The binder covered a mostly helical surface of an ABM domain-containing protein from Alphaproteobacteria, together with an adjoining loop and part of a strand. The binder was an antibody Fv, with its heavy chain (HC) and light chain (LC) each numbered sequentially. All structures and binding outcomes described here came from computation, not measurement.

Target sequence: MIFEQATIQVAPEKAEAFEAAIASTAPLFRKAHGCTSLALERIVETPGRYVLRIGWNTVEDHTETFTKSADFAEFVATAGPFMTGTPSVIHVVSTTLF

Starting design: VH: QVQLVQSGAEVKKPGSSVKVSCKASGGSFGTSIISWVRQAPGQGLEWMGWIFPRGSKTNYAQKFQGRVIITADESSNTAYMELNSLKSEDTAVYYCAKREYDYQYRGGRYIVRFKEIWGQGTMVTVSS VL: DIVLTQTPLSLPVSLGDQASISCRSSQSLVDSNGDSYLHWYLQKPGQSPKLLIYKVSNRASGVPDRFSGSGSGTDFTLKISRVEAEDLGVYFCSQGGEFFDITFGAGTKLELK

In silico complex, binder last:
Amino acid sequence: MIFEQATIQVAPEKAEAFEAAIASTAPLFRKAHGCTSLALERIVETPGRYVLRIGWNTVEDHTETFTKSADFAEFVATAGPFMTGTPSVIHVVSTTLF
Amino acid sequence: QVQLVQSGAEVKKPGSSVKVSCKASGGSFGTSIISWVRQAPGQGLEWMGWIFPRGSKTNYAQKFQGRVIITADESSNTAYMELNSLKSEDTAVYYCAKREYDYQYRGGRYIVRFKEIWGQGTMVTVSS
Amino acid sequence: DIVLTQTPLSLPVSLGDQASISCRSSQSLVDSNGDSYLHWYLQKPGQSPKLLIYKVSNRASGVPDRFSGSGSGTDFTLKISRVEAEDLGVYFCSQGGEFFDITFGAGTKLELK
Repeated sequence: MIFEQATIQVAPEKAEAFEAAIASTAPLFRKAHGCTSLALERIVETPGRYVLRIGWNTVEDHTETFTKSADFAEFVATAGPFMTGTPSVIHVVSTTLF
Repeated sequence: QVQLVQSGAEVKKPGSSVKVSCKASGGSFGTSIISWVRQAPGQGLEWMGWIFPRGSKTNYAQKFQGRVIITADESSNTAYMELNSLKSEDTAVYYCAKREYDYQYRGGRYIVRFKEIWGQGTMVTVSS
Repeated sequence: DIVLTQTPLSLPVSLGDQASISCRSSQSLVDSNGDSYLHWYLQKPGQSPKLLIYKVSNRASGVPDRFSGSGSGTDFTLKISRVEAEDLGVYFCSQGGEFFDITFGAGTKLELK
């Protein structure tokens, strides 16, 4: 199971609106080929910083299929105005230990 | 070939409204930013607002808030700009411009590029 | 609101000269990723504006390499290494990141002496 971790910074005063905007994009991810889950994680130590955690069947489902899709463009149009810059992104394989 | 074709010149009376169309051919429409920019005779460029047609997301310049309505029809690849309560100061050439963003994932980040084309302009004259 | 101030407003040149146009922003245009969304346009007489340079230094398709852009933060420059007759017109700087407001400078008229 592959997870995308996108680290996002927004202005702290816009956090509530950003969270609502991200929630409104959930349907785009539900229909995305190879997408298995979506969660928004608020970083406690740093106000306005988040990890958007997205499950993918493969890395290429994210980086080649979704990134080139109209749904990705719509996601960027919806959430992008809140962001202070392009998110930093990694892909991880999770092993549940408990 | 990507092209933007605007509706023809208009002569309007003060207090009326004008609606200018901008038809895109080629390229994407729904996921592009369509901006409206005007230029009064002998003056510079003034951004009025843009639309992202998919989902009808708009952004208006503060000066035009409440007077401008920007819409888009994805089925005809056409954007519209309506300016209400016209004054003589609204006499200008009105341009649409289409900016198409391209995103590439590379080295742990997105690289953002864009292309942009402009329509031919529509002269709107406001006189009594 | 971001204000862009261009200098000079009029730039008389001879063909073959190097030309340099300045654009200063009232606030930093650098995003958290280090990108600046500062662009340059040329409007030739009787024509629509045409994008020359986007994101400080990237030439748009078909733009000759005699055009170059540089700068960071609040100070940006467009240079033309050898002015040709087809380069005459009004140059605008503009700012506008992804899905934000767009603003323009007042323009710089490049004209023959």

At the start, HC CDR-H1 and CDR-H2 lay along the target helix from A70 to A77, where HC R54 formed salt bridges with target D71 and E74. CDR-H3 reached from target K68, F72 and V76 across to H62, T63 and the strand residues V89 and H91. The LC met target V76, A77 and P81 and the loop at G85 and T86. Each variant was built on the best design so far, the current lead, and compared with it.

## Variant 1: HC 52 and 110

HC F52M/Y110N, when placed in the starting design, shifted predicted binding very unfavorably. HC F52 had rested on target A73, E74 and A77, while HC Y110 had hydrogen-bonded to target H62 and covered T67 and F72. The variant could not be placed reliably on the target, so its contacts were unknown. Removing two aromatic rings may have left too little to hold it, and it was discarded.

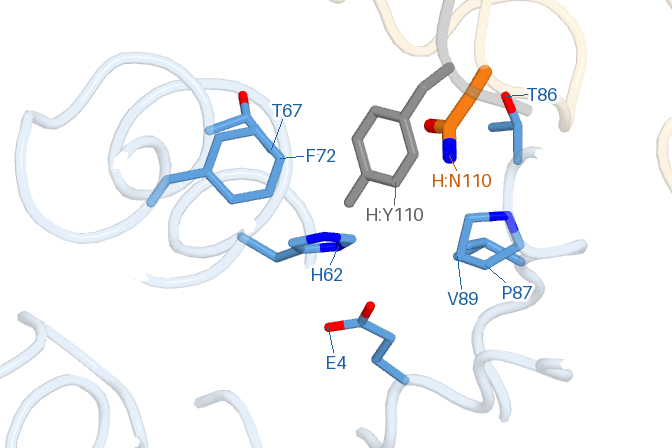
HC Y110N near target H62, T67 and F72, with the old side chain in gray, the new one in orange and target residues in blue. These views use one predicted model apiece and draw its polar contacts as dashes; the text counts only contacts that most of the models share.

## Variant 2: HC 103 and 104

As a variant of the starting design, HC Y103F/Q104E was a stronger predicted binder and became the current lead. HC F103 kept the backbone hydrogen bond to target K68 and the packing on F72, though it lost V76. The tyrosine hydroxyl thus seemed dispensable. HC E104, like the glutamine before it, only grazed the target, but its negative charge may have complemented K68.

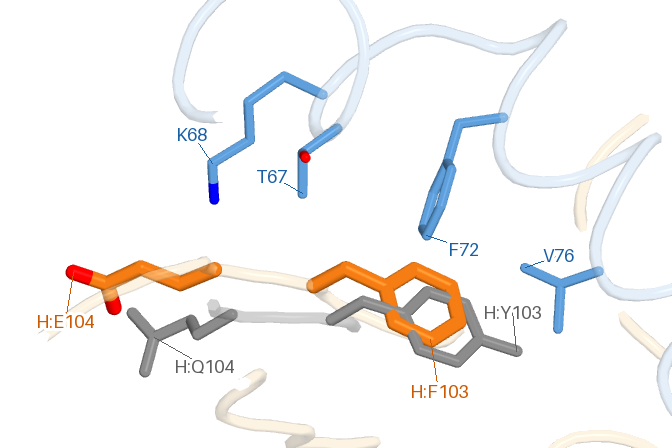
HC Y103F/Q104E with target T67, K68, F72 and V76.

## Variant 3: HC 52 and 103

For HC F52L/F103H, the predicted effect on binding was strongly unfavorable. HC L52 reached only target A77, giving up A73 and E74. HC H103 still met target F72 but lost the backbone hydrogen bond to K68. Smaller side chains probably fitted this helix less well, and neither was kept.

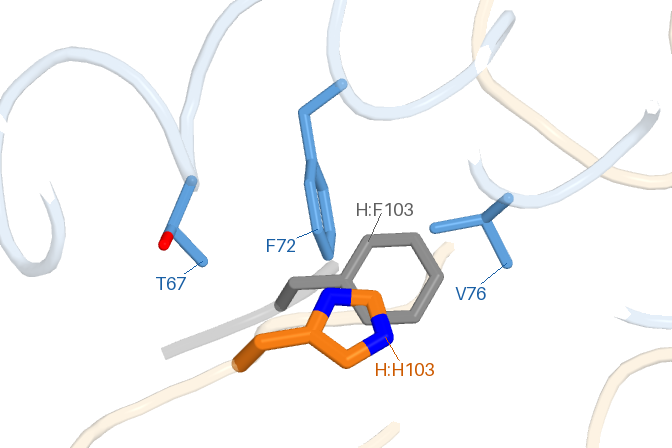
HC F103H with target T67, F72 and V76.

## Variant 4: LC 32 and 98

LC S32G/E98L, introduced into the current lead, shifted predicted binding favorably, and both mutations were carried forward. Glycine gave up the hydrogen bond from LC S32 to the backbone of target T86. LC L98, however, packed against target V76, which the glutamate had only brushed. Replacing a charge beside a nonpolar residue plausibly helped, although the pairing left the credit uncertain.

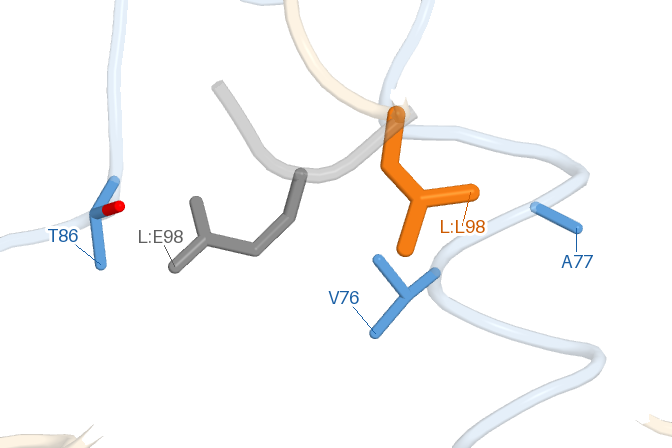
LC E98L with target V76, A77 and T86.

## Variant 5: LC 99 and 100

LC F99N/F100R was predicted to be a weaker binder than the current lead and was dropped. LC F99 had covered target V76, G80, M83 and T86, and LC F100 had rested on target T84. The asparagine merely skimmed that region, and the arginine found no lasting partner. This uncharged surface apparently suited phenyl rings better than these polar groups.

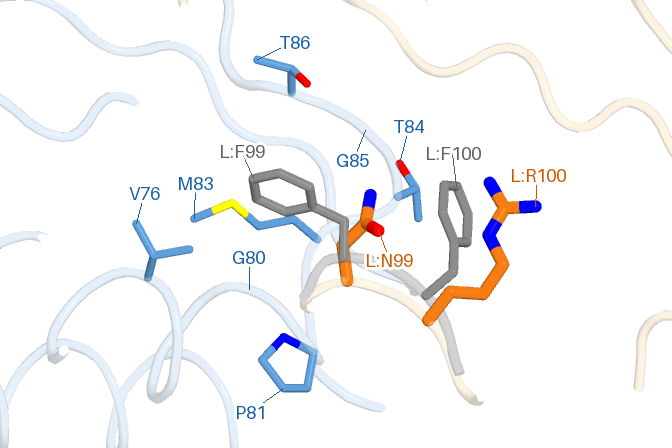
LC F99N/F100R with target V76, G80, M83, T84 and T86.

## Variant 6: HC 104 and 108

The computed effect of HC E104K/G108F was unfavorable, so the current lead stood. HC K104 lost the glutamate's faint contact with target K68, as repulsion between two lysines might suggest, and neighboring HC F103 lost its backbone hydrogen bond there. HC F108 made no more use of target V89 than glycine had.

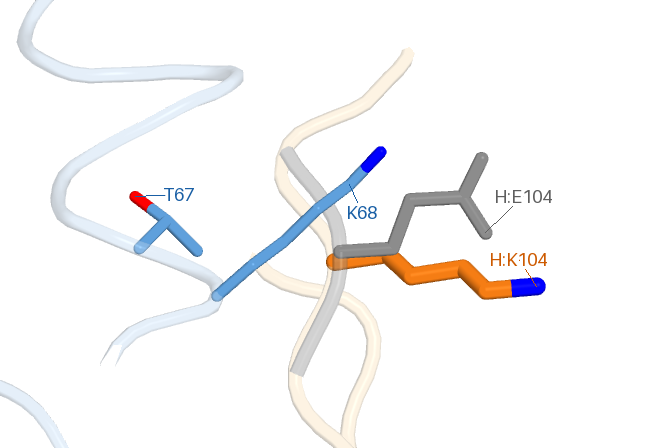
HC E104K with target T67 and K68.

## Variant 7: HC 33 and 104

Placing HC I33Y/E104D in the current lead moved predicted binding in a favorable direction, and this variant took over. HC I33, in CDR-H1, had made no consistent contact, whereas tyrosine reached target A77. An alanine leaves room for a ring to lie against a helix, a likely source of the gain. HC D104 kept both the negative charge and the glancing contact with target T67 and K68.

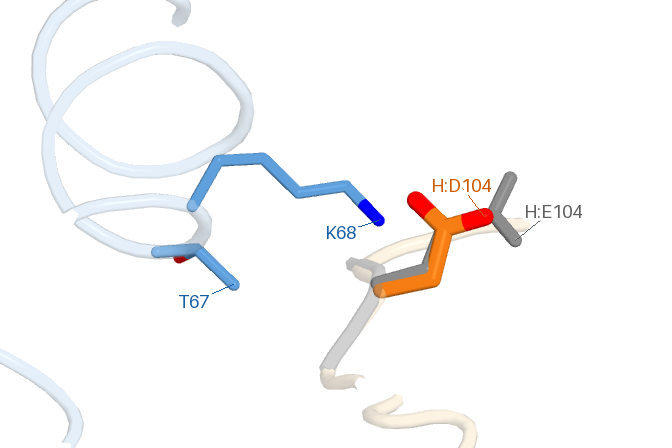
HC E104D with target T67 and K68.

## Variant 8: HC 105 and 110

HC Y105W/Y110Q was predicted to bind about as well as the current lead, which was retained. HC W105 kept the tyrosine's packing on target T63, V89 and H91, added H62 and T67, and hydrogen-bonded to T67. HC Q110 surrendered the hydrogen bond to target H62 and only grazed F72 and T86. The gain and the loss may have cancelled.

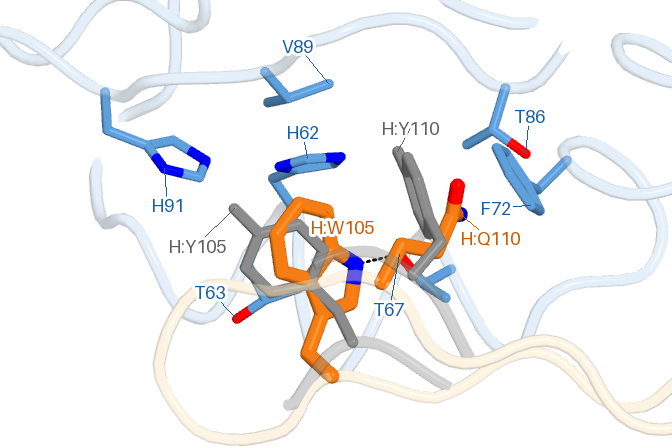
HC Y105W/Y110Q with target H62, T63, T67, F72, V89 and H91.

## Variant 9: HC 33 and 103

For HC Y33R/F103H, the prediction was strongly unfavorable, and the pair was set aside. HC R33 lost target A77, and nearby HC F52 lost target A73 and E74. HC H103 still packed on target F72 and V76 but again lacked the backbone hydrogen bond to K68. Since that bond is made by the main chain, histidine may have altered how the loop sat.

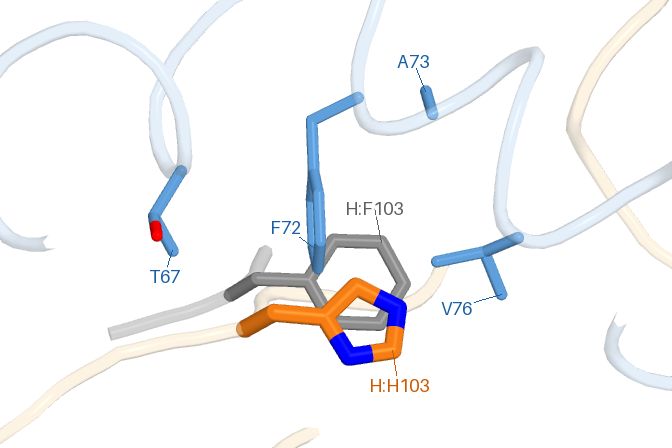
HC F103H with target T67, F72, A73 and V76.

## Variant 10: HC 33 and 105

HC Y33F/Y105W, when placed in the current lead, left predicted binding about where it was and was not adopted. HC F33 packed on target A77 as tyrosine had, suggesting that the ring mattered more than the hydroxyl. HC W105 added target H62 to the contacts with T63, V89 and H91, with no evident benefit.

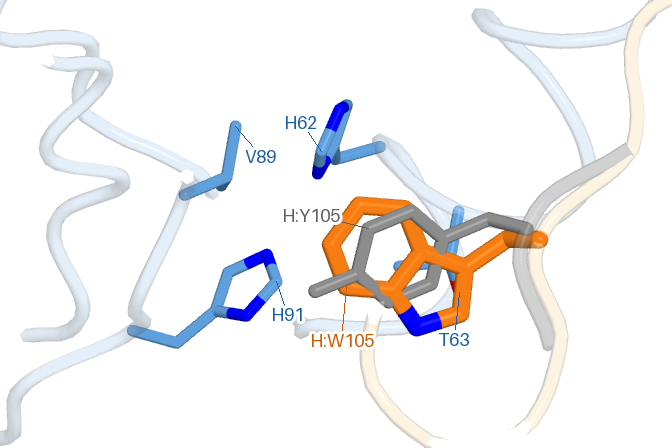
HC Y105W with target H62, T63, V89 and H91.

## Variant 11: HC 33 and LC 98

As a variant of the current lead, HC Y33M/LC L98M was a weaker predicted binder and went no further. LC M98 packed on target V76, which leucine touched only lightly in this lead. HC M33, however, lost target A77. The likelier cause was that a flexible side chain could not stand in for the ring.

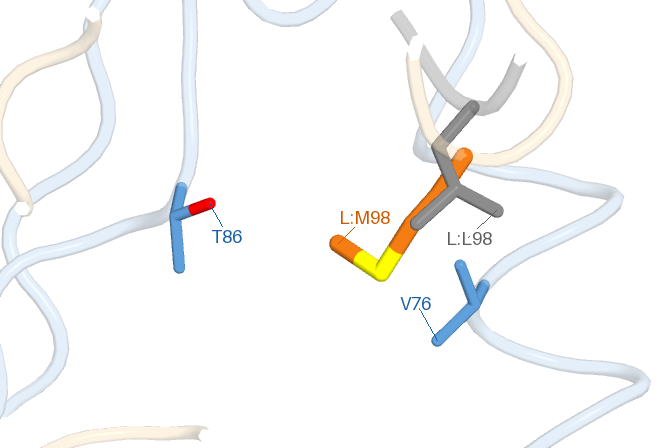
LC L98M with target V76 and T86.

## Variant 12: HC 33 and 105

The modelled effect of HC Y33I/Y105L was very unfavorable, and neither mutation was kept. Restoring isoleucine at HC 33 removed its contact with target A77. HC L105 held target T63 and V89 but no longer reached H91. Both replacements were hydrophobic, so the size and flat shape of the rings seemed to count beyond hydrophobicity alone.

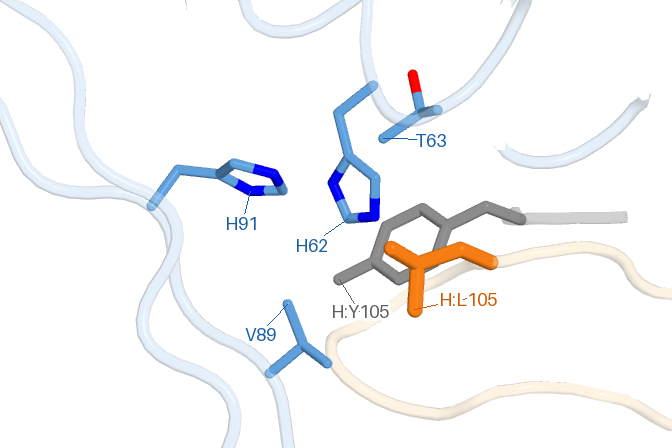
HC Y105L with target H62, T63, V89 and H91.

## Variant 13: HC 54 and LC 99

HC R54Y/LC F99W shifted predicted binding unfavorably, leaving the current lead in place. HC Y54 still packed on target A70 and E74, but one hydrogen bond to D71 replaced the salt bridges to D71 and E74. LC W99 extended to target V76 and P87 and hydrogen-bonded to T86. The lost charge pairing probably outweighed both that broader contact and any relief from moving positive charge away from target K31.

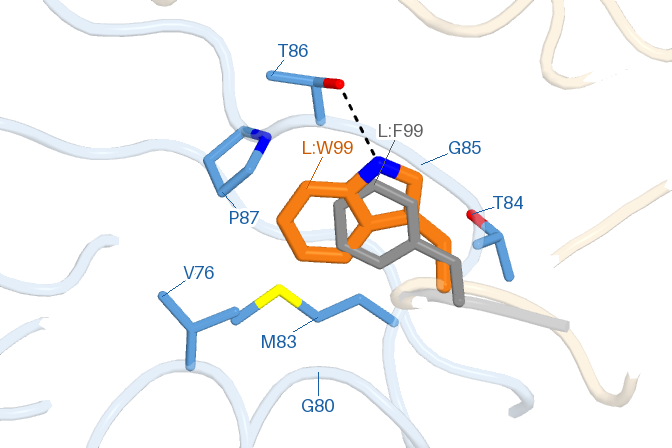
LC F99W with target V76, G80, M83, G85, T86 and P87.

## Variant 14: HC 33 and 104

HC Y33N/D104T was expected to bind more weakly than the current lead and was passed over. HC N33 lost target A77, as did HC K57. HC T104 formed a hydrogen bond to target K68, which aspartate had only grazed, but this apparently did not make up for the missing ring, the missing charge or both.

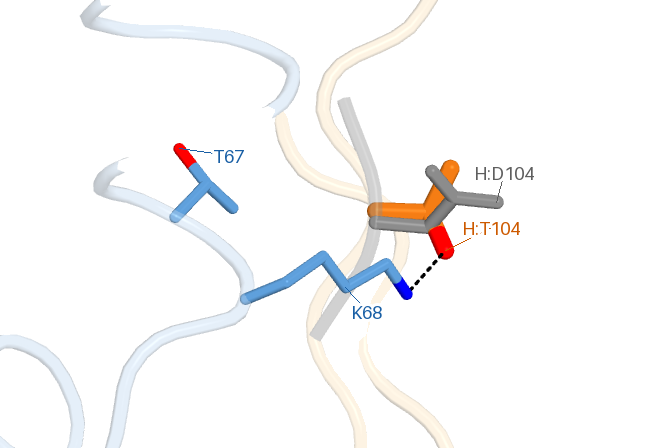
HC D104T with target T67 and K68.

## Variant 15: HC 33 and 55

For HC Y33P/G55A, the predicted effect was strongly unfavorable, and the current lead stayed. HC A55 packed on target E74, which glycine had hardly reached, but HC P33 lost target A77, and HC F103 lost target V76. Both mutations restrict the backbone, so they may also have reshaped their loops.

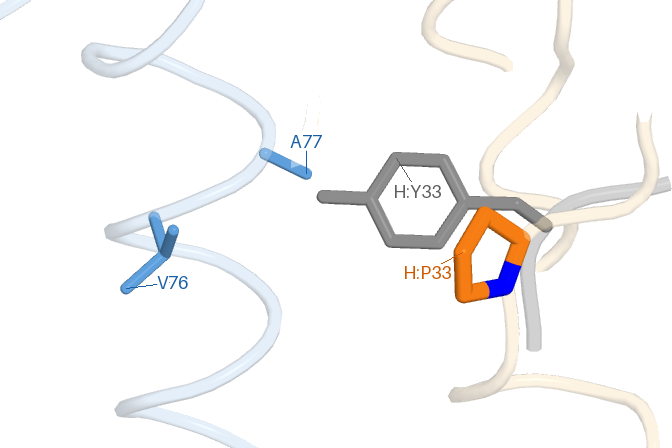
HC Y33P with target V76 and A77.

## Variant 16: HC 52 and LC 99

HC F52V/LC F99H, placed in the current lead, shifted predicted binding very unfavorably and was discarded. HC V52, like leucine earlier, kept target A77 but lost A73 and E74. LC H99 retained most of the phenylalanine's packing and added hydrogen bonds to the backbone of target G80 and T86. The shrunken contact at HC 52 was the more visible liability, though burying a polar ring could also have been costly.

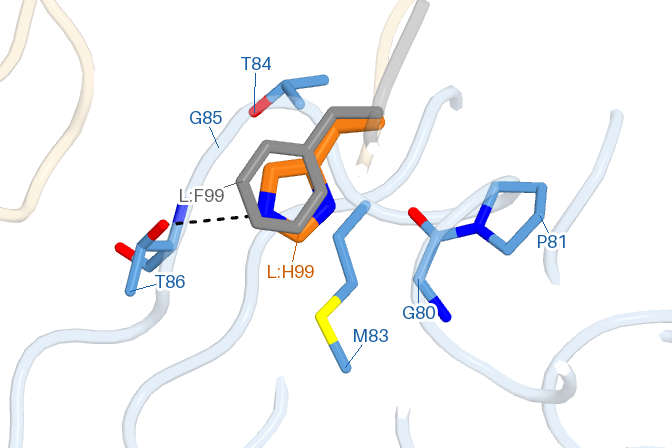
LC F99H with target G80, M83, G85 and T86.

## Variant 17: HC 102 and LC 31

As a variant of the current lead, HC D102N/LC D31L was predicted to be about equally effective and did not replace it. HC N102 lost the salt bridge to target K68, but HC D104 formed one instead, perhaps compensating. LC L31 gave up the packing on target G85 and the hydrogen bond to T86 with little apparent cost.

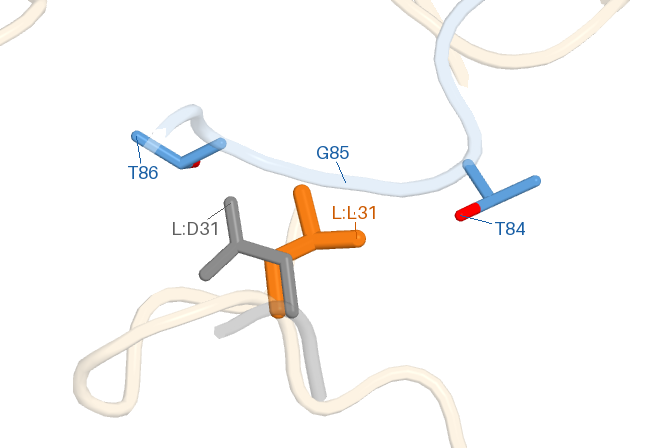
LC D31L with target T84, G85 and T86.

## The final design and the target's preferences

The best design overall was variant 7, which carried HC I33Y/Y103F/Q104D and LC S32G/E98L relative to the start. It was predicted to bind far better than the starting design, with a confidently modelled interface.

Final design: VH: QVQLVQSGAEVKKPGSSVKVSCKASGGSFGTSYISWVRQAPGQGLEWMGWIFPRGSKTNYAQKFQGRVIITADESSNTAYMELNSLKSEDTAVYYCAKREYDFDYRGGRYIVRFKEIWGQGTMVTVSS VL: DIVLTQTPLSLPVSLGDQASISCRSSQSLVDGNGDSYLHWYLQKPGQSPKLLIYKVSNRASGVPDRFSGSGSGTDFTLKISRVEAEDLGVYFCSQGGLFFDITFGAGTKLELK

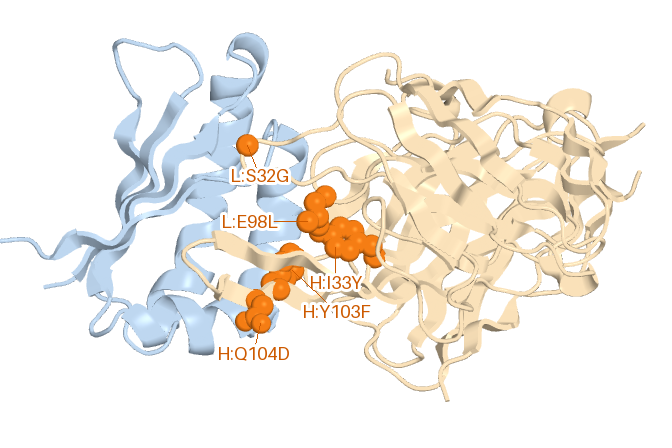
The whole final complex, with the target in pale blue, the binder in pale orange and side chains that differ from the start as orange spheres.

Because mutations came in pairs, the preferences at single positions remained inferences. Above all, the predictions favored aromatic rings against the target helix: tyrosine or phenylalanine at HC 33 over A77, phenylalanine at HC 52 over A73, E74 and A77, and phenylalanine at HC 103 against F72 and V76, with its backbone bonded to K68. Tyrosine or tryptophan suited HC 105, over target T63, V89 and H91. HC Y110 added a hydrogen bond to target H62, although its loss was tolerated alongside HC W105.

The predictions also favored complementary charges, with arginine at HC 54 facing target D71 and E74 and an acidic residue at HC 102 or 104 near target K68. On the LC, they favored leucine at 98 near target V76 and phenylalanine at 99 over target G80, M83, G85 and T86.

They disfavored variants with nonaromatic residues at HC 33, 52 or 105, histidine at HC 103, lysine at HC 104, or asparagine or histidine at LC 99. Extra hydrogen bonds did not rescue predicted binding when a ring on the helix or the salt bridges to target D71 and E74 had been lost.